Edits to a nanobody against a DUF6883 domain-containing protein

The target, a DUF6883 domain-containing protein from Alphaproteobacteria: MQLFGDKASISEAKLTEYILSTTHRIGANKARVFKSALGIGLAEVAVLRSALLDAARTQTPNFIRQDKFGQHYAIVLKLAYGTKSAFVRSLWVIRTGDDVAKFVSAFVVNDRRAGSEDKNHD

The starting nanobody (VHH): QVQLQESGGGLVQPGGSLRLSCAASGSIDGIDYMGWYRQAPGKQRELVAAIMIDGYTYYADSVKGRFTISRDNAKNTVYLQMNSLKPEDTAVYYCTAHNDFYDKDYWGQGTQVTVSS

A model of the two together, with the target as the first chain:
């Protein structure tokens, strides 16, 4: 999979009105986790935006699915801010017939190194 | 439309275990993640655990090491294995599913978990 590189775009409103908004009906739960895990709220939107775009330039996206809207990808990045750090899983879509990856959402996740499996005996 | 059906709740003694199940049906192709919220009386609803379509997970600090979320893709079912249960885990547990592309969420009816000696 090629890197998105400079062909990645993030709507500012997606970050300020959804991902980091504590008053958005659906997104507020994601926003609370960003604040507790990383200390990132609306005042720190530039930190999150910069980290997401840097990940798009430097990391190989993971293909998730193709559907009628296009090809969907995830990038998981480690974000450090102040004394806190966490893994952030970002979702992107390249619409059918387009070559620009558009940011869809982001969510704080556990370390993907959970493959040590010692926590899960199923 | 996505329909979610929870099961597996009940009454258990402290230290016990329960396994919650959530079967998803309907237009599930666009679901990016599924998870569990809980709400105790007089408390704010909190996200307990989530599993992404590619297997990444999230756990609240209060349940890490005790709860495990997993998914059976063939059955479109998500499980929450709850071990070492404590009275403070008493709540209604709601299964949720989210389509991030359309900014849509779906909720089950809830299942009661009661941890009491």
């Amino acid at each position: 999979m090629q890197l998105f590189g400079d062909k990645a775009s993030i709507s500012e409103a997606k970050l300020t009105e959804y991902i980091l908004s504590t008053t958005h009906r659906i997104g507020a739960n994601k926003a609370r986790v960003f604040k507790s895990a990383l200390g990132i709220g609306l005042a720190e939107v530039a930190v999150l935006r910069s980290a997401l775009l840097d990940a798009a330039r430097t990391q190989t996206p993971n293909f998730i699915r193709q559907d009628k809207f296009g090809q969907h990808y995830a990038i998981v990045l480690k974000l450090a801010y102040g004394t806190k750090s966490a893994f952030v899983r970002s979702l992107w879509v390249i619409r059918t017939g387009d070559d620009v990856a558009k940011f869809v959402s982001a969510f704080v996740v556990n370390d993907r190194r959970a493959g040590s499996e010692d926590k899960n005996h199923d | 439309q996505v329909q979610l059906q929870e099961s597996g709740g009940g009454l258990v003694q402290p230290g016990g275990s329960l396994r919650l199940s959530c079967a998803a049906s309907g237009s599930i192709d666009g679901i990016d993640y599924m998870g569990w919220y809980r709400q105790a009386p007089g408390k704010q609803r909190e996200l307990v655990a989530a599993i992404m379509i590619d297997g990444y997970t999230y756990y609240a600090d209060s349940v890490k090491g005790r709860f495990t979320i997993s998914r059976d893709n063939a059955k479109n079912t998500v499980y929450l294995q709850m071990n070492s249960l404590k009275p403070e885990d008493t709540a209604v547990y709601y299964c949720t599913a989210h389509n991030d592309f359309y900014d849509k969420d779906y909720w089950g009816q809830g299942t009661q978990v009661t941890v009491s000696s």

The site spans target helices (Y18, K30, V33), strands (I64, R65, R89, V93, F107) and loops (R25, I26, F69, V109, N110), mixing basic side chains with nonpolar patches. Numbering is sequential along each chain, not by an antibody scheme. All structures and binding effects here are computed, and none is measured. Each mutant is compared with its parent, the best design up to that point.

Mutant 1. Carrying D105→N in CDR3, the binder is predicted to bind about as well as the parent. Asparagine still lies against target I26 but gives up the salt bridge to target R25, which suggests that this charge pair adds little. The parent is retained.

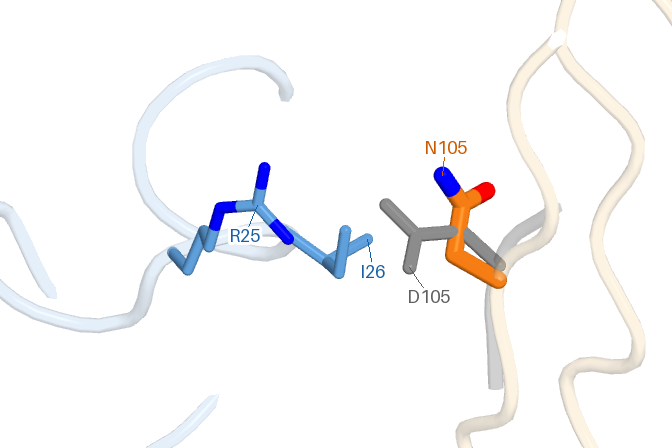
D105→N beside target R25 and I26, with the old side chain in gray, the new one in orange and target residues in blue. Only one of the repeated predictions is pictured each time, with dashes for its possible hydrogen bonds; the discussion ignores those that don't recur across predictions.

Mutant 2. Once Y59→G is in CDR2, predicted affinity is far lower. The backbone hydrogen bond to target N110 disappears and the binder docks differently. Since that bond needs no side chain, the likely cause is glycine's flexibility loosening this segment. The edit is dropped.

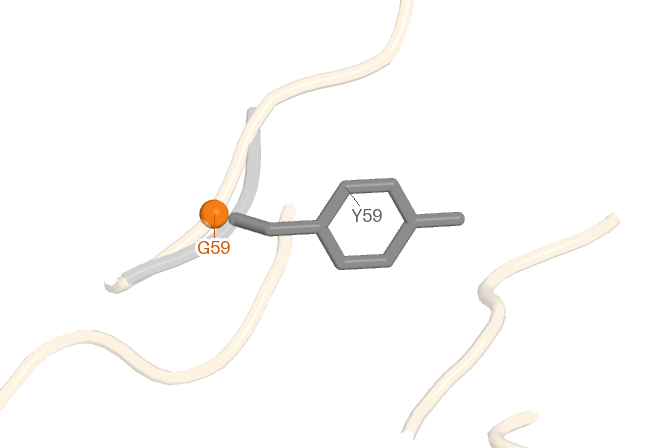
Y59→G, with the old binder superposed on the new pose and no target residue near enough to draw.

Mutant 3. The computed effect of D100→F with D105→S, both in CDR3, is strongly unfavorable, and no reliable binding arrangement emerges. In the parent, D100 forms a salt bridge with target K30 and hydrogen bonds with target Y18 and S105, which phenylalanine cannot do. Mutant 1 tolerates losing the charge at 105, so D100→F is the likelier cause, though it is not isolated. Neither edit is kept.

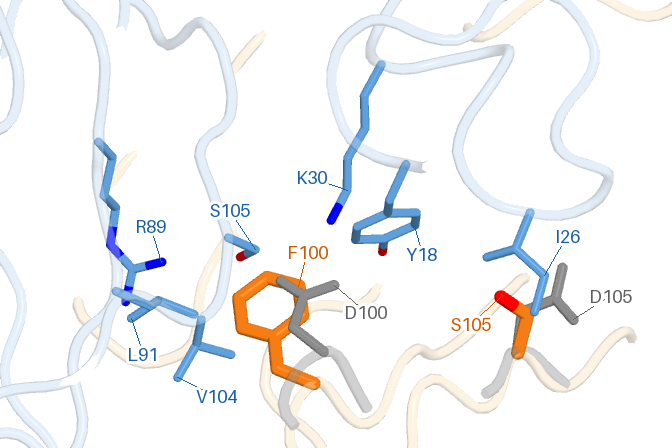
D100→F and D105→S superposed on the parent's pose, near target Y18, I26, K30 and S105.

Mutant 4. Y58→H in CDR2 is predicted to reduce binding sharply. The tyrosine rests on target V33 and F107, with a backbone hydrogen bond to target N110, whereas the mutant cannot be placed with confidence. Histidine is probably too small and polar for this nonpolar patch. Y58 stays.

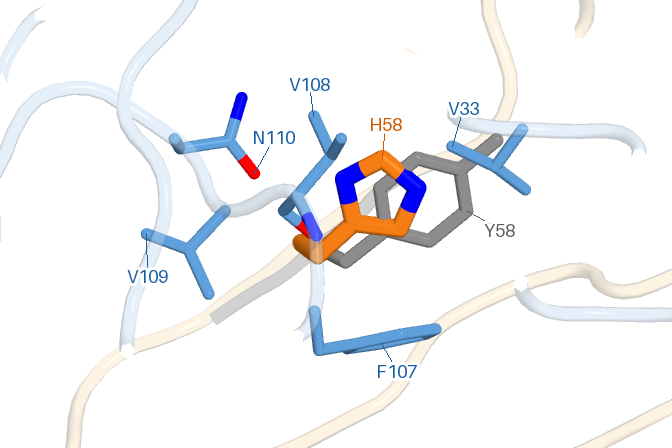
Y58→H superposed on the parent's pose, near target V33, F107 and N110.

Mutant 5. With D54→G in CDR2, the modelled binder binds worse than the parent. Aspartate touches target I64 and forms a salt bridge with target R89. Glycine loses both and, in a different pose, makes a backbone hydrogen bond to target N110. The charge pair may help hold the loop in place, and the parent stands.

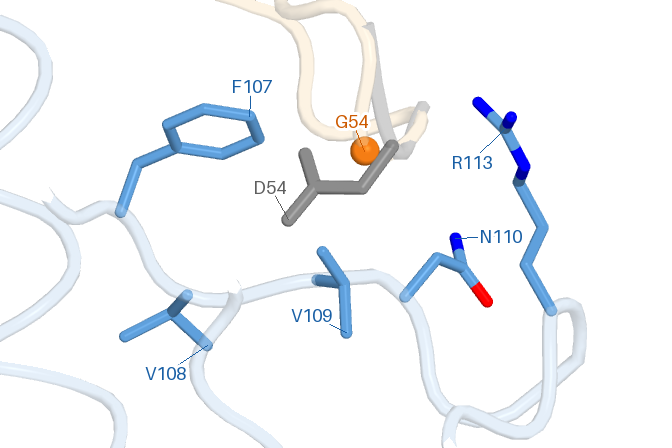
D54→G near target V109 and N110, with the old binder superposed on the new pose.

Mutant 6. After Y56→N in CDR2, expected affinity falls steeply. The tyrosine lies among target V76, R89, V109 and R112, where a ring can cover both valines and the flat faces of arginines. Short, polar asparagine presumably cannot, and its docking is uncertain. The edit is discarded.

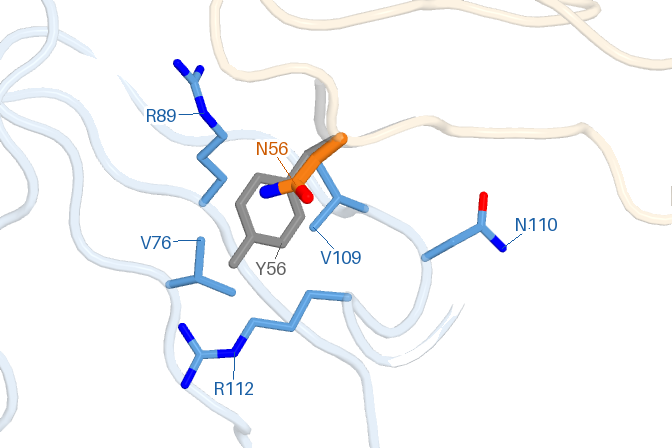
Y56→N superposed on the parent's pose, near target V76, R89, V109 and R112.

Mutant 7. The predicted effect of Y33→W in CDR1 is favorable. Both rings lie against target K30, and the larger indole may cover the lysine better. The contacts alone do not explain the gain, since binder D100 also loses its hydrogen bond to target Y18. This mutant becomes the parent.

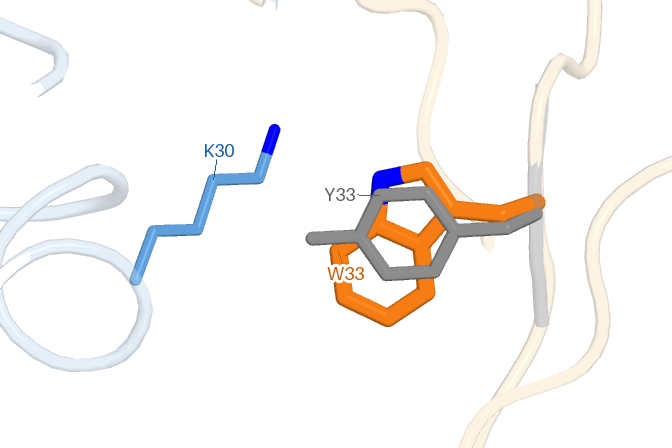
Y33→W beside target K30.

Mutant 8. For I53→Y in CDR2 with D105→L in CDR3, the prediction is much weaker binding. I53 only grazes target I64 and R89, whereas tyrosine leans on target R65. Leucine touches target R25 and I26 without the salt bridge. The pose shifts, bringing binder D29 near the like-charged target D67 and separating binder D32, L47 and M52 from target L91, F107 and R89, respectively. The bulkier tyrosine may drive this, but the edits are not separated. Both are dropped.

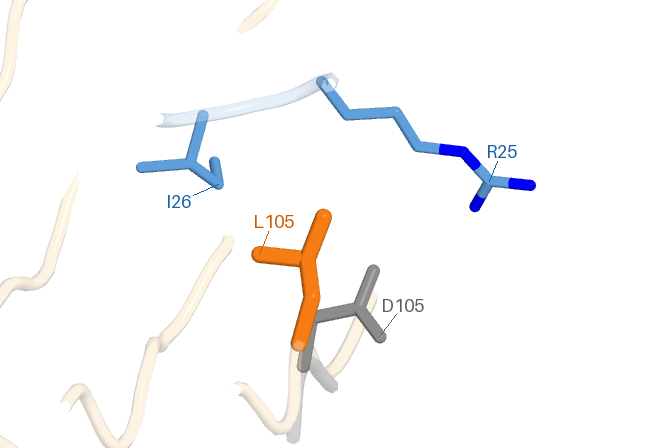
D105→L beside target R25 and I26, with the old binder superposed on the new pose.

Mutant 9. Carrying G30→A in CDR1 and M52→F in CDR2, the binder is expected to outperform the parent. Position 30 remains at the edge of target R65. Phenylalanine keeps methionine's contacts with target R89 and F107 and adds target V109, which the parent's M52 does not reach. Binder D32 leaves target L91 and moves its salt bridge from target R65 to R89. Better filling by the ring is plausible, although alanine may also contribute. Both edits carry forward.

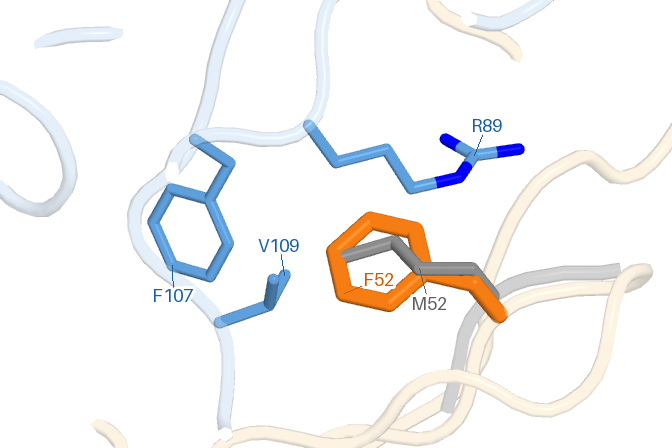
M52→F among target R89, F107 and V109.

Mutant 10. With F52→P in place, computed affinity is far lower, and no dependable pose is found. Proline removes the ring that meets target R89, F107 and V109, and may also distort the CDR2 backbone. F52 is retained.

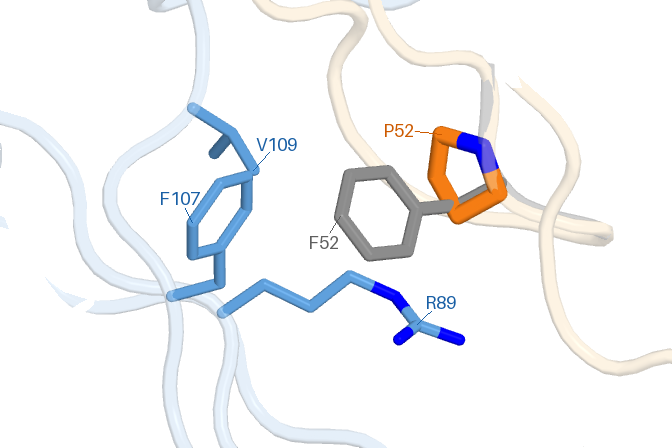
F52→P superposed on the parent's pose, near target R89, F107 and V109.

Mutant 11. The modelled effect of Y102→G in CDR3 is favorable. Tyrosine's contact with target F69 is lost and glycine makes no lasting contact, but neighboring binder F101 now reaches target R95. A smaller, more flexible residue may let F101 settle more fully into its site. This mutant is the new parent.

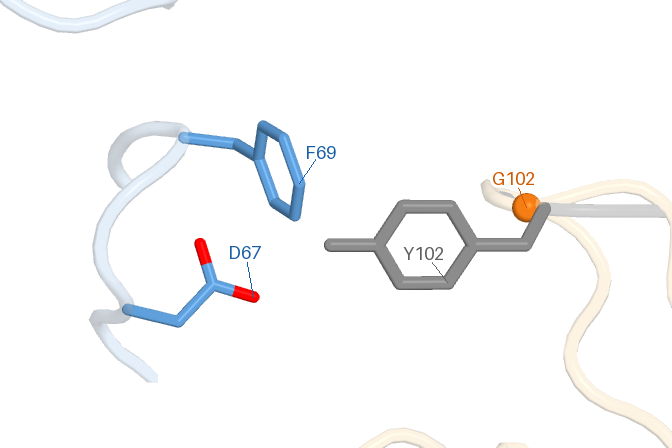
Y102→G near target D67 and F69.

Mutant 12. F52→Q in CDR2 with D103→Y in CDR3 is predicted to weaken binding greatly. Glutamine hydrogen-bonds to target R89 but abandons target F107 and V109. D103 only brushes target H24, while tyrosine touches target Y18 and hydrogen-bonds to target K14. Binder D100 regains its bond to target Y18, and binder F101 loses target R95. The added polar contacts apparently fail to replace the lost packing, though neither edit is isolated. The parent stays.

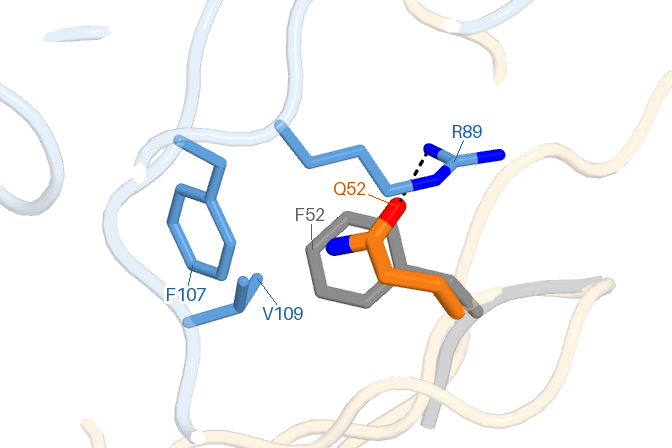
F52→Q near target R89, F107 and V109.

Mutant 13. Bearing F52→E, the binder is predicted to bind far worse than the parent, and its placement is unreliable. Glutamate could in principle pair with target R89, but it probably puts a charge against nonpolar target F107 and V109. The edit is rejected.

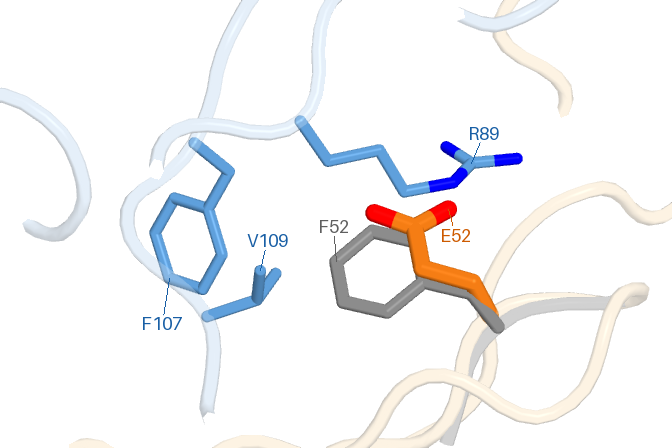
F52→E superposed on the parent's pose, near target R89, F107 and V109.

Mutant 14. Once F52→L is made, expected affinity is lower. Leucine still meets target R89, F107 and V109. Binder W33 and A50 gain contact with target K30 and F107, respectively, while binder D54 loses packing against target R89. The decline is milder than with proline or glutamate, suggesting that nonpolar bulk helps and a flat ring fits better. F52 stays.

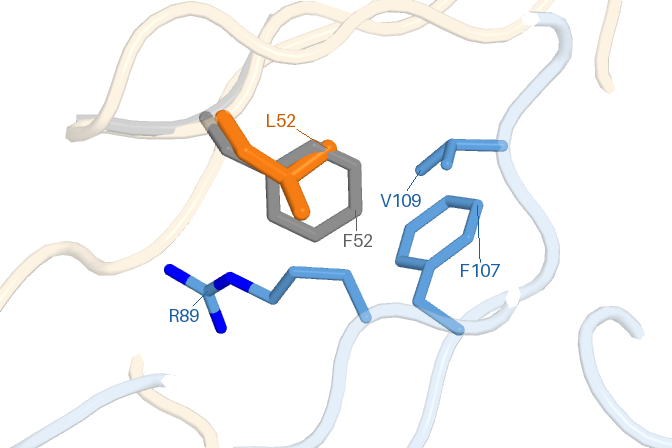
F52→L among target R89, F107 and V109.

Mutant 15. The computed effect of Y58→N in CDR2 with D100→L in CDR3 is strongly unfavorable, with no trustworthy pose. The edits remove the ring over target V33 and F107, and the carboxylate that engages target K30 and S105. Either loss could account for the result, and neither edit is kept.

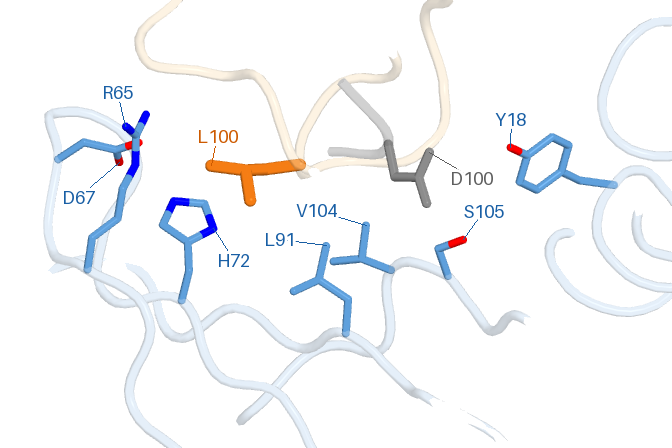
D100→L near target Y18, L91 and S105.

Mutant 16. For D29→R in CDR1 with Y56→Q in CDR2, the prediction is a large loss of binding. Position 29 only grazes target R65 before and after. Glutamine keeps target V76 but trades target V109 and R112 for R89 and R113, and binder D54 loses packing against target R89. Loss of the ring would agree with mutant 6, though added positive charge near a basic surface may also matter. Both edits are dropped.

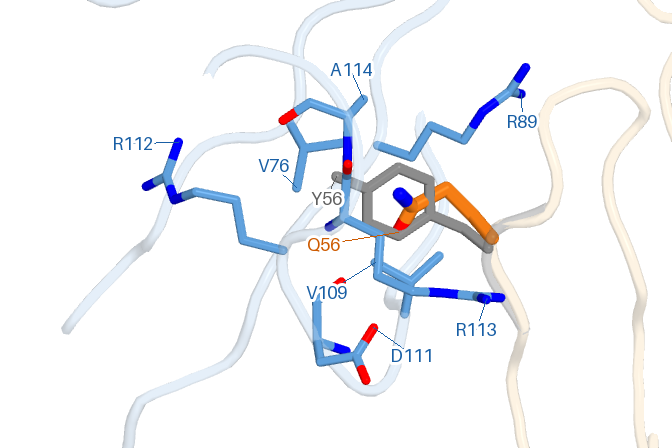
Y56→Q among target V76, R89, V109, R112 and R113.

Mutant 17. Carrying Y58→N in CDR2 and F101→D in CDR3, the binder is predicted to bind much worse, and its docking is unresolved. Besides losing the tyrosine on target V33 and F107, it loses the phenylalanine nestled among target F69, H72, V93, R95 and V104. Aspartate seems ill suited to that largely nonpolar pocket, but its share of the loss is unknown. The parent is retained.

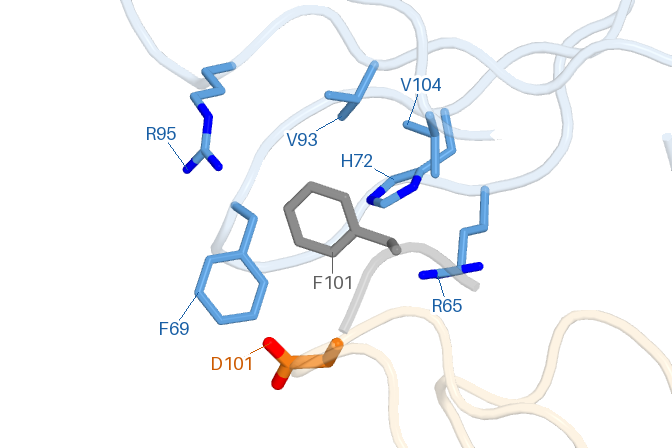
F101→D superposed on the parent's pose, near target F69, H72, V93, R95 and V104.

The best design overall is mutant 11, which carries G30→A, Y33→W, M52→F and Y102→G. It is predicted to bind far better than the start, with a confidently modelled interface.

Its sequence: QVQLQESGGGLVQPGGSLRLSCAASGSIDAIDWMGWYRQAPGKQRELVAAIFIDGYTYYADSVKGRFTISRDNAKNTVYLQMNSLKPEDTAVYYCTAHNDFGDKDYWGQGTQVTVSS

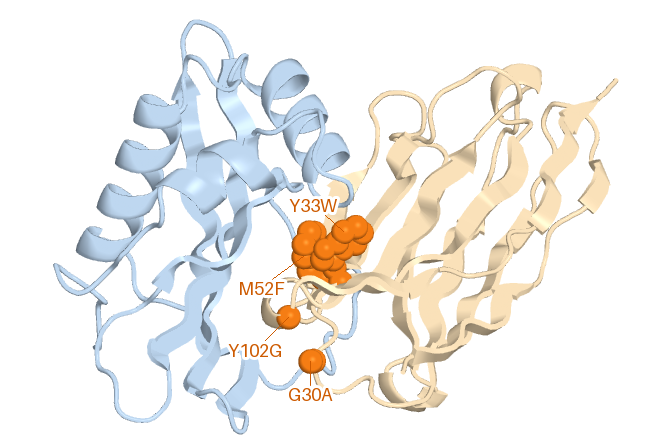
The final complex, with the target in pale blue, the binder in pale orange and side chains that differ from the start as orange spheres.

The predictions favor an aromatic CDR2 face: binder F52 against target R89, F107 and V109, binder Y56 against target V76, V109 and R112, and binder Y58 over target V33 and F107. They also favor tryptophan at binder position 33, and glycine at 102 beside F101, which fills the pocket around target F69 and V93. Acidic binder residues complement the basic site, with D32 and D54 pairing with target R89, and D100 with target K30. The evidence for D100 and F101 comes only from paired edits, D32 is untested, and the charge on binder D105 appears dispensable.

The predictions disfavor smaller or polar replacements for the CDR2 rings, proline or an acid at binder position 52, and glycine at 54 or 59. At this site, new hydrogen bonds do not appear to make up for lost aromatic packing.